Researcher: The target is a bacterial (S)-ureidoglycine aminohydrolase cupin domain-containing protein.

Target sequence: MNPNRKGHPLSLLKSVDTNPSFSPNESKALPERVIAGDPAFKTWAQDAAKDDLVHTGVWEATPGETRSIKGETFEFCHILSGVVEITPDAGDTVTYRAGDSFVMKPGFTGVWKTIETVRKIYVTVG

Starting antibody Fv, numbered sequentially along each chain: VH: QVQLQESGAELMKPGASVKLSCKTSGYTTDETPFEWLKQRPGHGLEWVGEIFPKKGSIKYNEKFKGRATFTADTSSNMAYMQLSSLTTEDSAIYYCARFTLEHGRAFSYWGQGTSVTVSS VL: DIVMTQSPSSLSVSAGEKVTLSCKSSQSVLPDMDGRYMLAWYQQKPGQAPKLLIYGARYRASGVPDRFTGSGSGTDFTLTISSVQAEDLAVYYCQNYDQDSYTFGAGTKLELK

Here is the predicted structure of the unmutated complex.
């Protein structure tokens, strides 16, 4: 009997591929969220756990400025490359670069401004 | 509380035009378009189109292009849909709706609906 | 055009039962910039406007009881009601909300025995 619901062998240790070769899901921002530029997004979803509550993958954004609204989602981000400026609605702008990490907690609202094409590892909960 | 208040029921004859209204009241955090939807018994829900007064943009579902016209009055938070050349197929409940940026374009708020009846 | 197919068309159950409603898309439902599938569920009680239950395929709108759970990906999505209550009598609609293809399913009517 296969113990995996999707017919794959179960693995409890899984690497995250930070330079994936498989095709990403590509998207554009909701026009109402765009403040400046014409950013494009790529998502390489790589893992889901805890009954789809926890998602892990790699995400990329080209230069542009968008509203960032987390709602009920917690997100951890680790920047692999590029430059982003994040301005909370109730705070000062912070610049993040390769090697930097941060969290956006539930209820976060602000501005995500990609200065140089940014790639990140993300983990979302909720 | 955000509320969408729609105009009252309309009894129309074929070939006429009708103008429906939608007003936003209450506190909102983000400005988003007014969305219009049609619901006939047995045909479910159908998107008619939208007007975004802040950016001056209008989009129509191709099925209604040329027959539906959207306008807005930003000073009063009002949006309007005019539907021309009415037929009995236009008999429906028409909703206005709006989304929040958190919900993407999923429709967060709905008016109570305006019944339009077209009969000869 | 994208077609959203809901099944069953109607369902009659007893209070307290678990129900699962199906929504299938003729094409993959696209993720948004946050990686969330652009799929929503609405509840429409008799004589009322639709009410948003689920957005992003799995996220409950504010005030929606936790007995309502959305799931799925790609072309196959479900709405689960873990223990049906009397007030859940309604028609349930799924919707693809990609801005170029706002398309609703035909609905599933939930009736209580």
């Amino acid at each position: 009997m296969n113990p995996n619901r999707k017919g794959h062998p179960l693995s409890l240790l899984k690497s995250v591929d930070t330079n994936p070769s498989f095709s990403p899901n590509e998207s554009k921002a909701l026009p109402e969220r765009v403040i400046a530029g014409d950013p494009a997004f790529k998502t390489w979803a790589q893992d889901a756990a805890k009954d789809d509550l926890v998602h892990t993958g790699v995400w990329e954004a080209t230069p542009g400025e968008t509203r960032s609204i987390k709602g009920e989602t917690f997100e951890f981000c680790h920047i692999l490359s590029g430059v982003v400026e994040i301005t909370p609605d109730a705070g000062d702008t912070v610049t993040y670069r390769a090697g930097d990490s941060f969290v956006m907690k539930p209820g976060f609202t602000g501005v995500w401004k990609t200065i140089e094409t940014v790639r990140k590892i993300y983990v979302t909960v909720g | 509380q955000v509320q969408l208040q729609e105009s009252g029921a309309e009894l129309m004859k074929p070939g006429a035009s009708v103008k429906l209204s939608c007003k936003t009241s209450g506190y909102t955090t983000d400005e988003t378009p007014f969305e219009w939807l049609k619901q006939r018994p047995g045909h479910g829900l159908e998107w008619v189109g939208e007007i975004f007064p802040k950016k001056g943009s209008i989009k129509y579902n191709e099925k209604f292009k040329g027959r539906a016209t959207f306008t807005a009055d930003t000073s009063s938070n009002m949006a309007y849909m005019q539907l021309s050349s009415l037929t009995t197929e236009d008999s429906a409940i028409y909703y206005c709706a709006r989304f929040t940026l958190e919900h993407g374009r999923a429709f967060s708020y709905w008016g109570q609906g305006t019944s339009v009846t077209v009969s000869s | 055009d994208i077609v959203m197919t809901q099944s069953p068309s109607s369902l009659s159950v007893s209070a307290g039962e678990k129900v699962t409603l199906s929504c299938k898309s003729s094409q993959s439902v696209l993720p948004d910039m946050d990686g969330r599938y652009m799929l929503a569920w609405y509840q429409q009680k008799p004589g009322q406007a639709p009410k948003l239950l689920i957005y992003g395929a799995r996220y409950r709108a504010s005030g929606v009881p936790d007995r309502f759970t959305g799931s799925g990906s790609g072309t196959d999505f479900t709405l689960t009601i873990s223990s049906v209550q009397a007030e859940d009598l309604a028609v349930y609609y799924c919707q693809n909300y990609d801005q170029d293809s706002y398309t609703f399913g035909a609905g599933t009517k939930l009736e209580l025995k």

Modeller: Every structure and every change in binding described here is predicted, not measured.

Researcher: With the starting design as the template, what do heavy-chain F52Y and light-chain R58D and Y59W do?

Modeller: They give a large predicted loss. In CDR-L2, R58 forms a salt bridge with target D52, whereas aspartate puts two negative charges side by side, a plausible cause. Its neighbour W59 packs against the target but lacks the tyrosine's hydrogen bond to the target G126 backbone. In CDR-H2, either ring at position 52 rests on target E32. The antibody also shifts on the target.

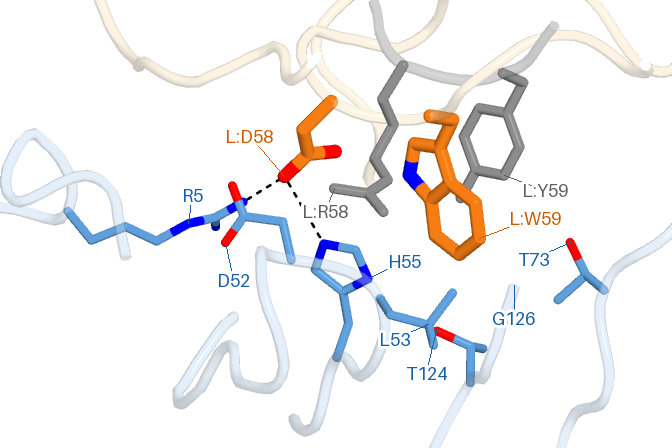
Light-chain R58D and Y59W near target D52, H55 and G126, with old side chains gray, new ones orange and target residues blue. Throughout, dashed lines are the polar contacts of just the one model drawn; a bond that most other predictions lack is treated as absent in the text.

Researcher: What about heavy-chain E102D with light-chain P31F?

Modeller: That variant is computed to be unfavorable. The shorter acid in CDR-H3 keeps target I69 but no longer reaches G71. In CDR-L1, F31 adds a backbone hydrogen bond to target N25 and packing against T43 and A45, while heavy-chain K55 loses its bond to the target P31 backbone. The losses may outweigh the additions, but neither swap is tested alone.

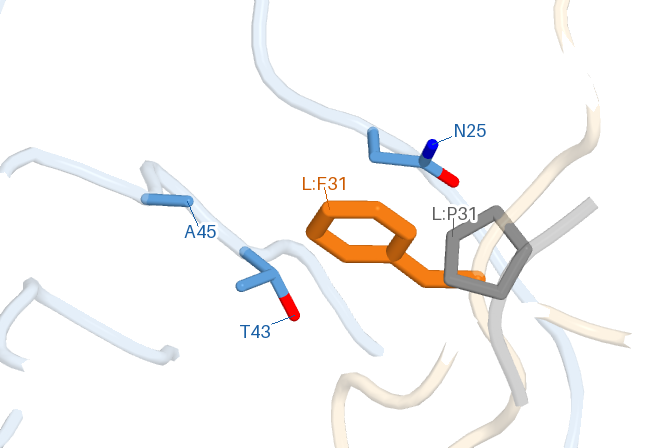
Light-chain P31F beside target N25, T43 and A45.

Researcher: And heavy-chain P33L with F99K?

Modeller: A large predicted loss. P33 in CDR-H1 and F99 in CDR-H3 both lie against target E32. Neither replacement holds a lasting contact, and the binding position moves. Lysine might be expected to pair with that glutamate, but no salt bridge appears, suggesting that fit matters more here than an opposite charge.

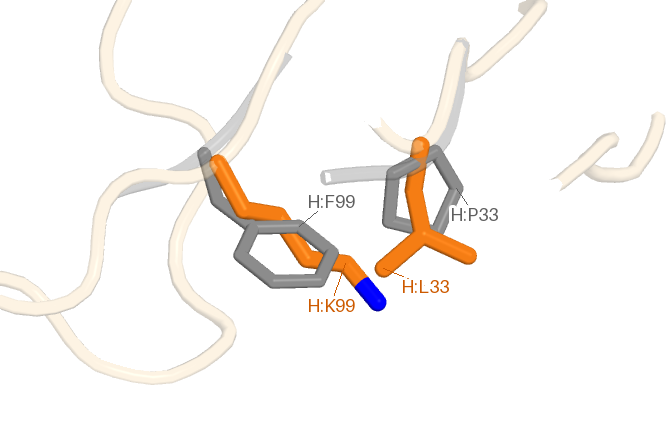
Heavy-chain P33L and F99K, with the old binder superimposed on the new pose.

Researcher: How do heavy-chain F52M and K55V fare with light-chain R36E?

Modeller: They are computed to be strongly unfavorable. In the template, heavy-chain F52 touches target E32, heavy-chain K55 bonds to the target P31 backbone, and light-chain R36 bonds to target T73. Valine's side chain cannot donate a hydrogen bond, and glutamate reverses arginine's charge. However, this variant cannot be placed reliably on the target, so its contacts are unknown.

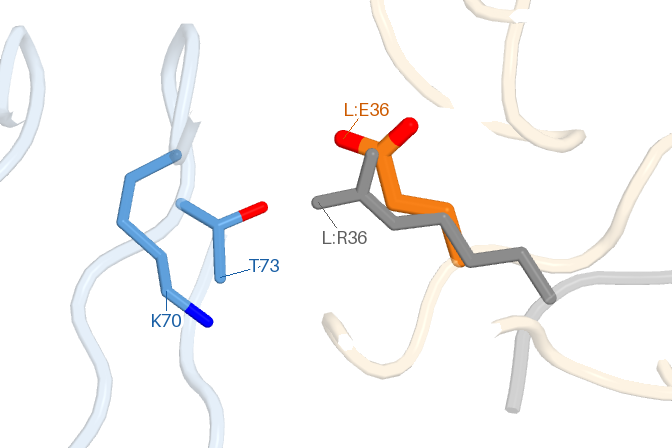
Light-chain R36E with target K70 and T73.

Researcher: What happens with heavy-chain F52Q and F99Y?

Modeller: There is a predicted loss. Both phenylalanines sit against target E32; Q52 only grazes it, and Y99 lies against target L30 instead. Reduced packing around E32 may be the cost, although heavy-chain D30 also loses its salt bridge to target R67.

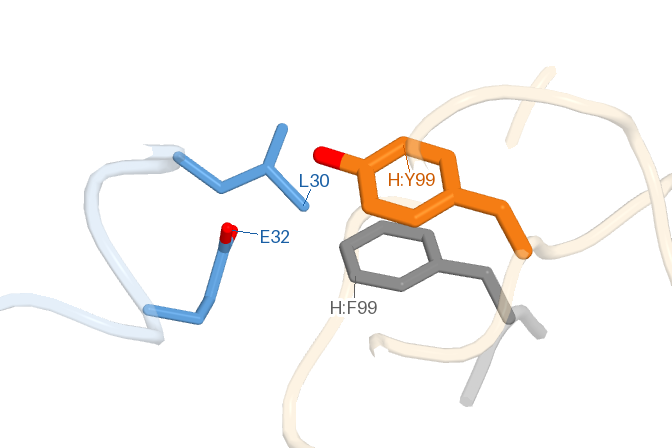
Heavy-chain F99Y near target L30 and E32.

Researcher: Suppose CDR-L1 takes light-chain P31L and M33L.

Modeller: The pair is computed to be unfavorable. L31 touches target N25, as proline does. L33 keeps methionine's contacts with target A29, R33 and F41, but loses T66 and a backbone hydrogen bond to target W59. Branched leucine may fit this spot less well than a longer, flexible side chain.

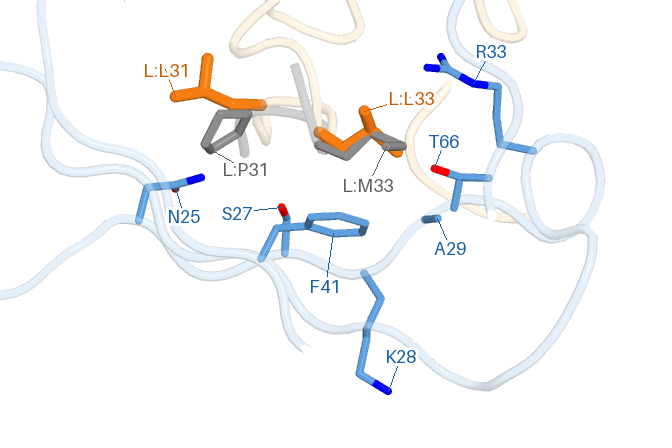
Light-chain P31L and M33L among target N25, A29, R33, F41 and T66.

Researcher: And light-chain P31L with G35H?

Modeller: That brings a predicted gain, and the variant becomes the template. Glycine has no stable contact, whereas H35 lies against target W59 and Y122 and hydrogen-bonds to target E75 and K120. Histidine suits such a mixed site because its aromatic ring can both donate and accept hydrogen bonds. L31 now makes backbone hydrogen bonds to the target strand at N25 and S27, and touches target T43. Since P31L also appears in the previous variant, histidine is the likelier contributor, though the two may cooperate.

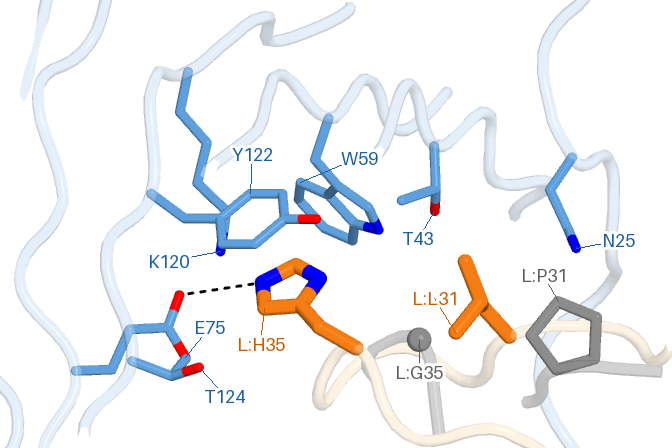
Light-chain P31L and G35H with target N25, T43, W59, E75, K120 and Y122.

Researcher: On that template, what do light-chain D34G and Y37Q do?

Modeller: They produce a large predicted loss. D34 in CDR-L1 forms salt bridges with target R33 and K70; glycine gives up both and may loosen the loop. Position 37 only brushes the target before and after. The antibody shifts, and the missing acid is the more plausible reason.

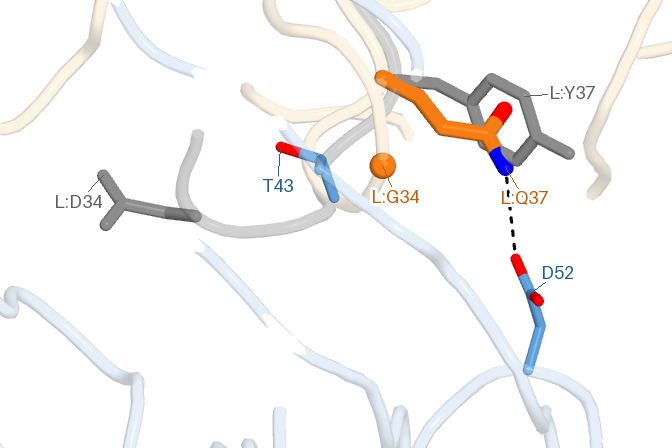
Light-chain D34G and Y37Q near target T43 and D52, with the old binder superimposed on the new pose.

Researcher: What about light-chain D34H and R58H?

Modeller: This too is computed to be strongly unfavorable. H34 hydrogen-bonds to target R33 and the I69 backbone, but both salt bridges disappear. H58 trades bonds to the target D52 and G126 backbones for contacts with target D52 and H55. A mostly neutral histidine probably substitutes poorly for an acid between two positive residues.

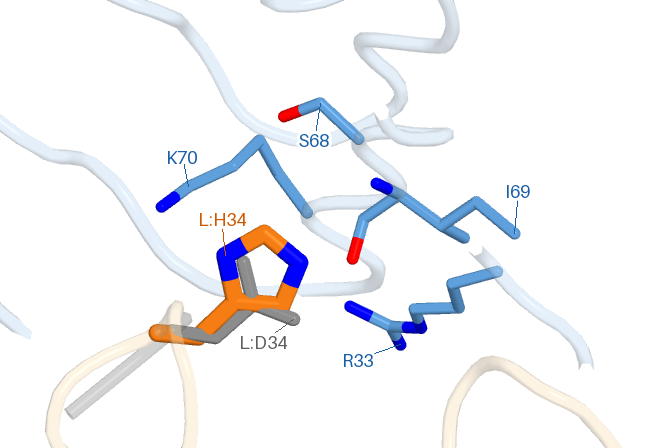
Light-chain D34H beside target R33, S68, I69 and K70.

Researcher: How does heavy-chain F99N with light-chain H35K come out?

Modeller: As a large predicted loss, with a shifted pose. N99 replaces ring packing against target E32 with a hydrogen bond. K35 touches target T43 and Y122, but loses histidine's links to W59, E75 and K120. Lysine lacks the flat ring and may be repelled by target K120, though either swap could be responsible.

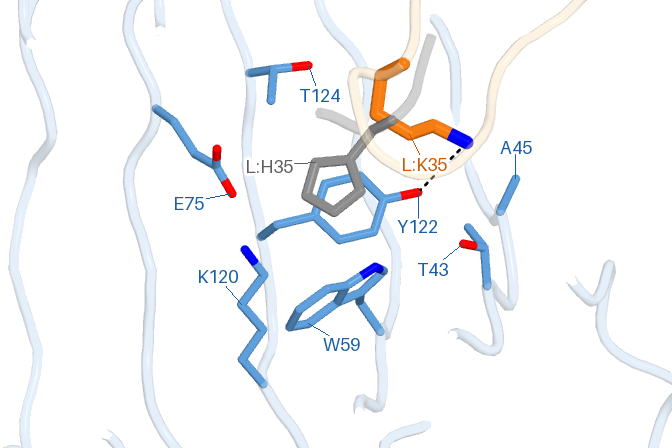
Light-chain H35K among target T43, W59, E75, K120 and Y122.

Researcher: And heavy-chain E31H and E102T with light-chain H35E?

Modeller: The predicted loss is again large. Light-chain E35 keeps target Y122 and bonds to target H55, but loses W59, E75 and K120. The antibody moves, and CDR-L1's backbone bonds to target N25 break. Heavy-chain T102 lets go of target I69, while position 31 in CDR-H1 stays marginal. Neither charged replacement seems to reproduce histidine's fit.

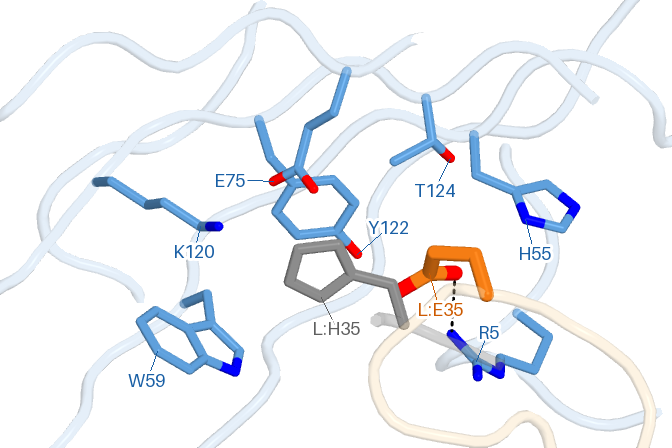
Light-chain H35E with target H55, W59, E75, K120 and Y122.

Researcher: What follows from heavy-chain E31L and E102K plus light-chain L31A?

Modeller: They are computed to be strongly unfavorable. Light-chain A31 loses the packing against target N25 and T43, and the backbone bonds to N25 and S27. Alanine has the same backbone groups, so the larger side chain may help hold them in place. Heavy-chain K102 only skims target I69 and E72, and heavy-chain L31 loses an already faint contact with target E32.

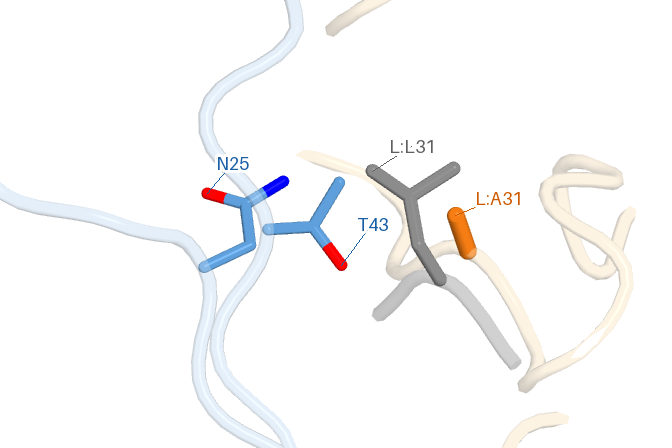
Light-chain L31A near target N25 and T43.

Researcher: What about heavy-chain E31Y with light-chain D34E?

Modeller: Predicted binding is essentially unchanged, so the template stays. E34 preserves the salt bridges to target R33 and K70, suggesting that charge matters more than length. It adds a bond to the target I69 backbone but approaches negative target E75, and these effects may cancel. Heavy-chain Y31, like the glutamate, hardly reaches target E32.

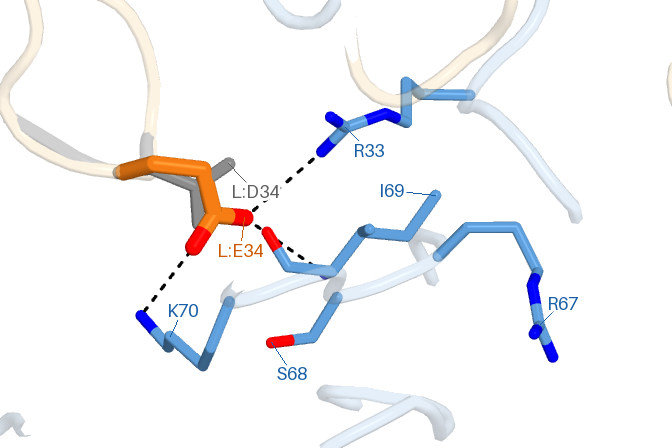
Light-chain D34E beside target R33, I69 and K70.

Researcher: And heavy-chain L101V with light-chain L30T and Q99F?

Modeller: That is a predicted loss. In CDR-H3, V101 still touches target E32 and I69, but packing replaces the backbone hydrogen bond to target R33. Light-chain T30 retains target S27, and F99 in CDR-L3 extends its contact from target K28 to L30 and P31. The missing bond may matter, but the contacts do not clearly explain the result.

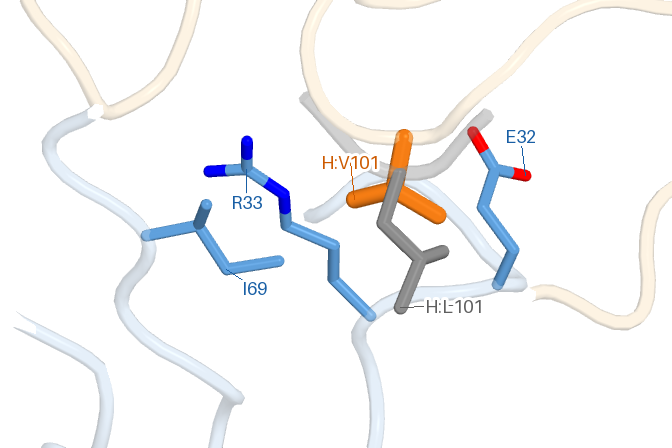
Heavy-chain L101V with target E32, R33 and I69.

Researcher: How do light-chain R58H and Y59T fare?

Modeller: They are computed to be about neutral and are not kept. H58 again settles against target D52 and H55, T59 makes only glancing contact, and both positions lose their bonds to the target G126 backbone. Those bonds therefore look dispensable. This also points to D34H as the likelier problem in its earlier pairing with R58H.

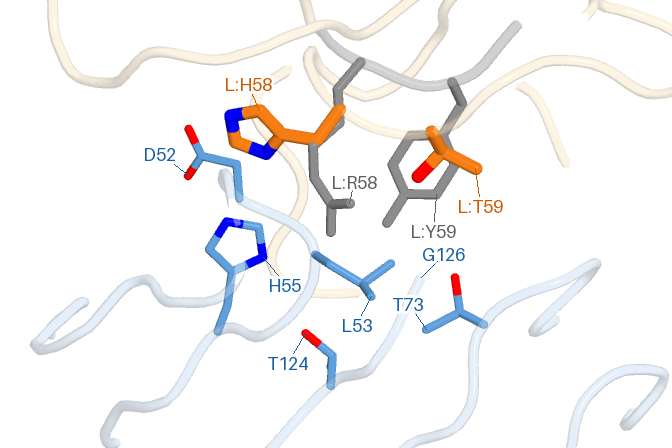
Light-chain R58H and Y59T near target D52, H55, T73 and G126.

Researcher: What do heavy-chain S57I and H103G do with light-chain M33Q?

Modeller: They are computed to be favorable, and the variant becomes the template. In CDR-H2, I57 gives target P31 a nonpolar partner where serine has no steady contact, and heavy-chain F52 now touches that proline too. Light-chain Q33 keeps methionine's packing against target F41 and hydrogen-bonds to target T66 and the R67 backbone, offering similar reach with a polar tip. Position 103 in CDR-H3 holds no stable contact either way, so any effect is probably indirect. No single swap can take the credit.

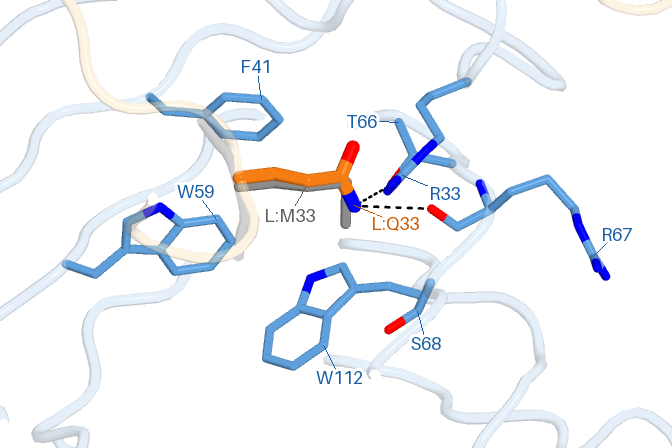
Light-chain M33Q among target F41, T66 and R67.

Researcher: Which design is best overall?

Modeller: The one carrying heavy-chain S57I and H103G with light-chain P31L, M33Q and G35H. It shows a large predicted gain over the start, and its interface is modelled with confidence.

Final sequences: VH: QVQLQESGAELMKPGASVKLSCKTSGYTTDETPFEWLKQRPGHGLEWVGEIFPKKGIIKYNEKFKGRATFTADTSSNMAYMQLSSLTTEDSAIYYCARFTLEGGRAFSYWGQGTSVTVSS VL: DIVMTQSPSSLSVSAGEKVTLSCKSSQSVLLDQDHRYMLAWYQQKPGQAPKLLIYGARYRASGVPDRFTGSGSGTDFTLTISSVQAEDLAVYYCQNYDQDSYTFGAGTKLELK

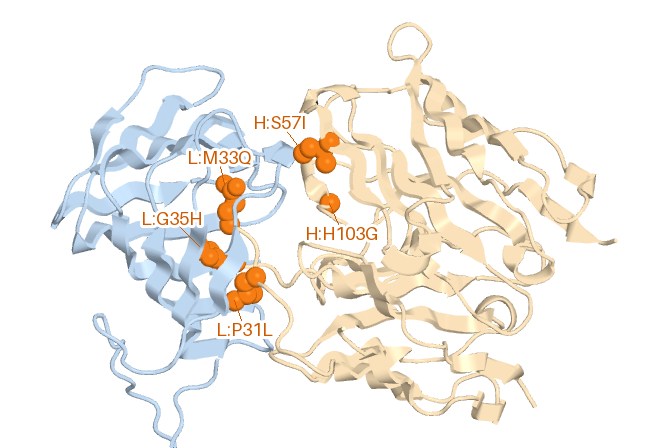
The whole final complex, with the target pale blue, the binder pale orange and side chains that differ from the start as orange spheres.

Researcher: What does this target want from a binder?

Modeller: Because the swaps come in groups, these preferences are inferred. In light-chain CDR-L1, the predictions favor leucine at 31 along target N25 and S27, a long side chain with a polar tip at 33 near target T66, an acid at 34 between target R33 and K70, and histidine at 35 against target W59, E75, K120 and Y122.

Around target L30 to R33, they favor nonpolar packing from heavy-chain F52, I57, F99 and L101, with heavy-chain K55 bonding to the backbone and heavy-chain R105 pairing with target E32. Heavy-chain 31 and light-chain 58 and 59 tolerate some change.

They argue against removing the charge at light-chain 34, putting lysine or glutamate at light-chain 35, shrinking light-chain 31 to alanine, replacing the heavy-chain phenylalanines beside target E32, or facing target D52 with an acid at light-chain 58.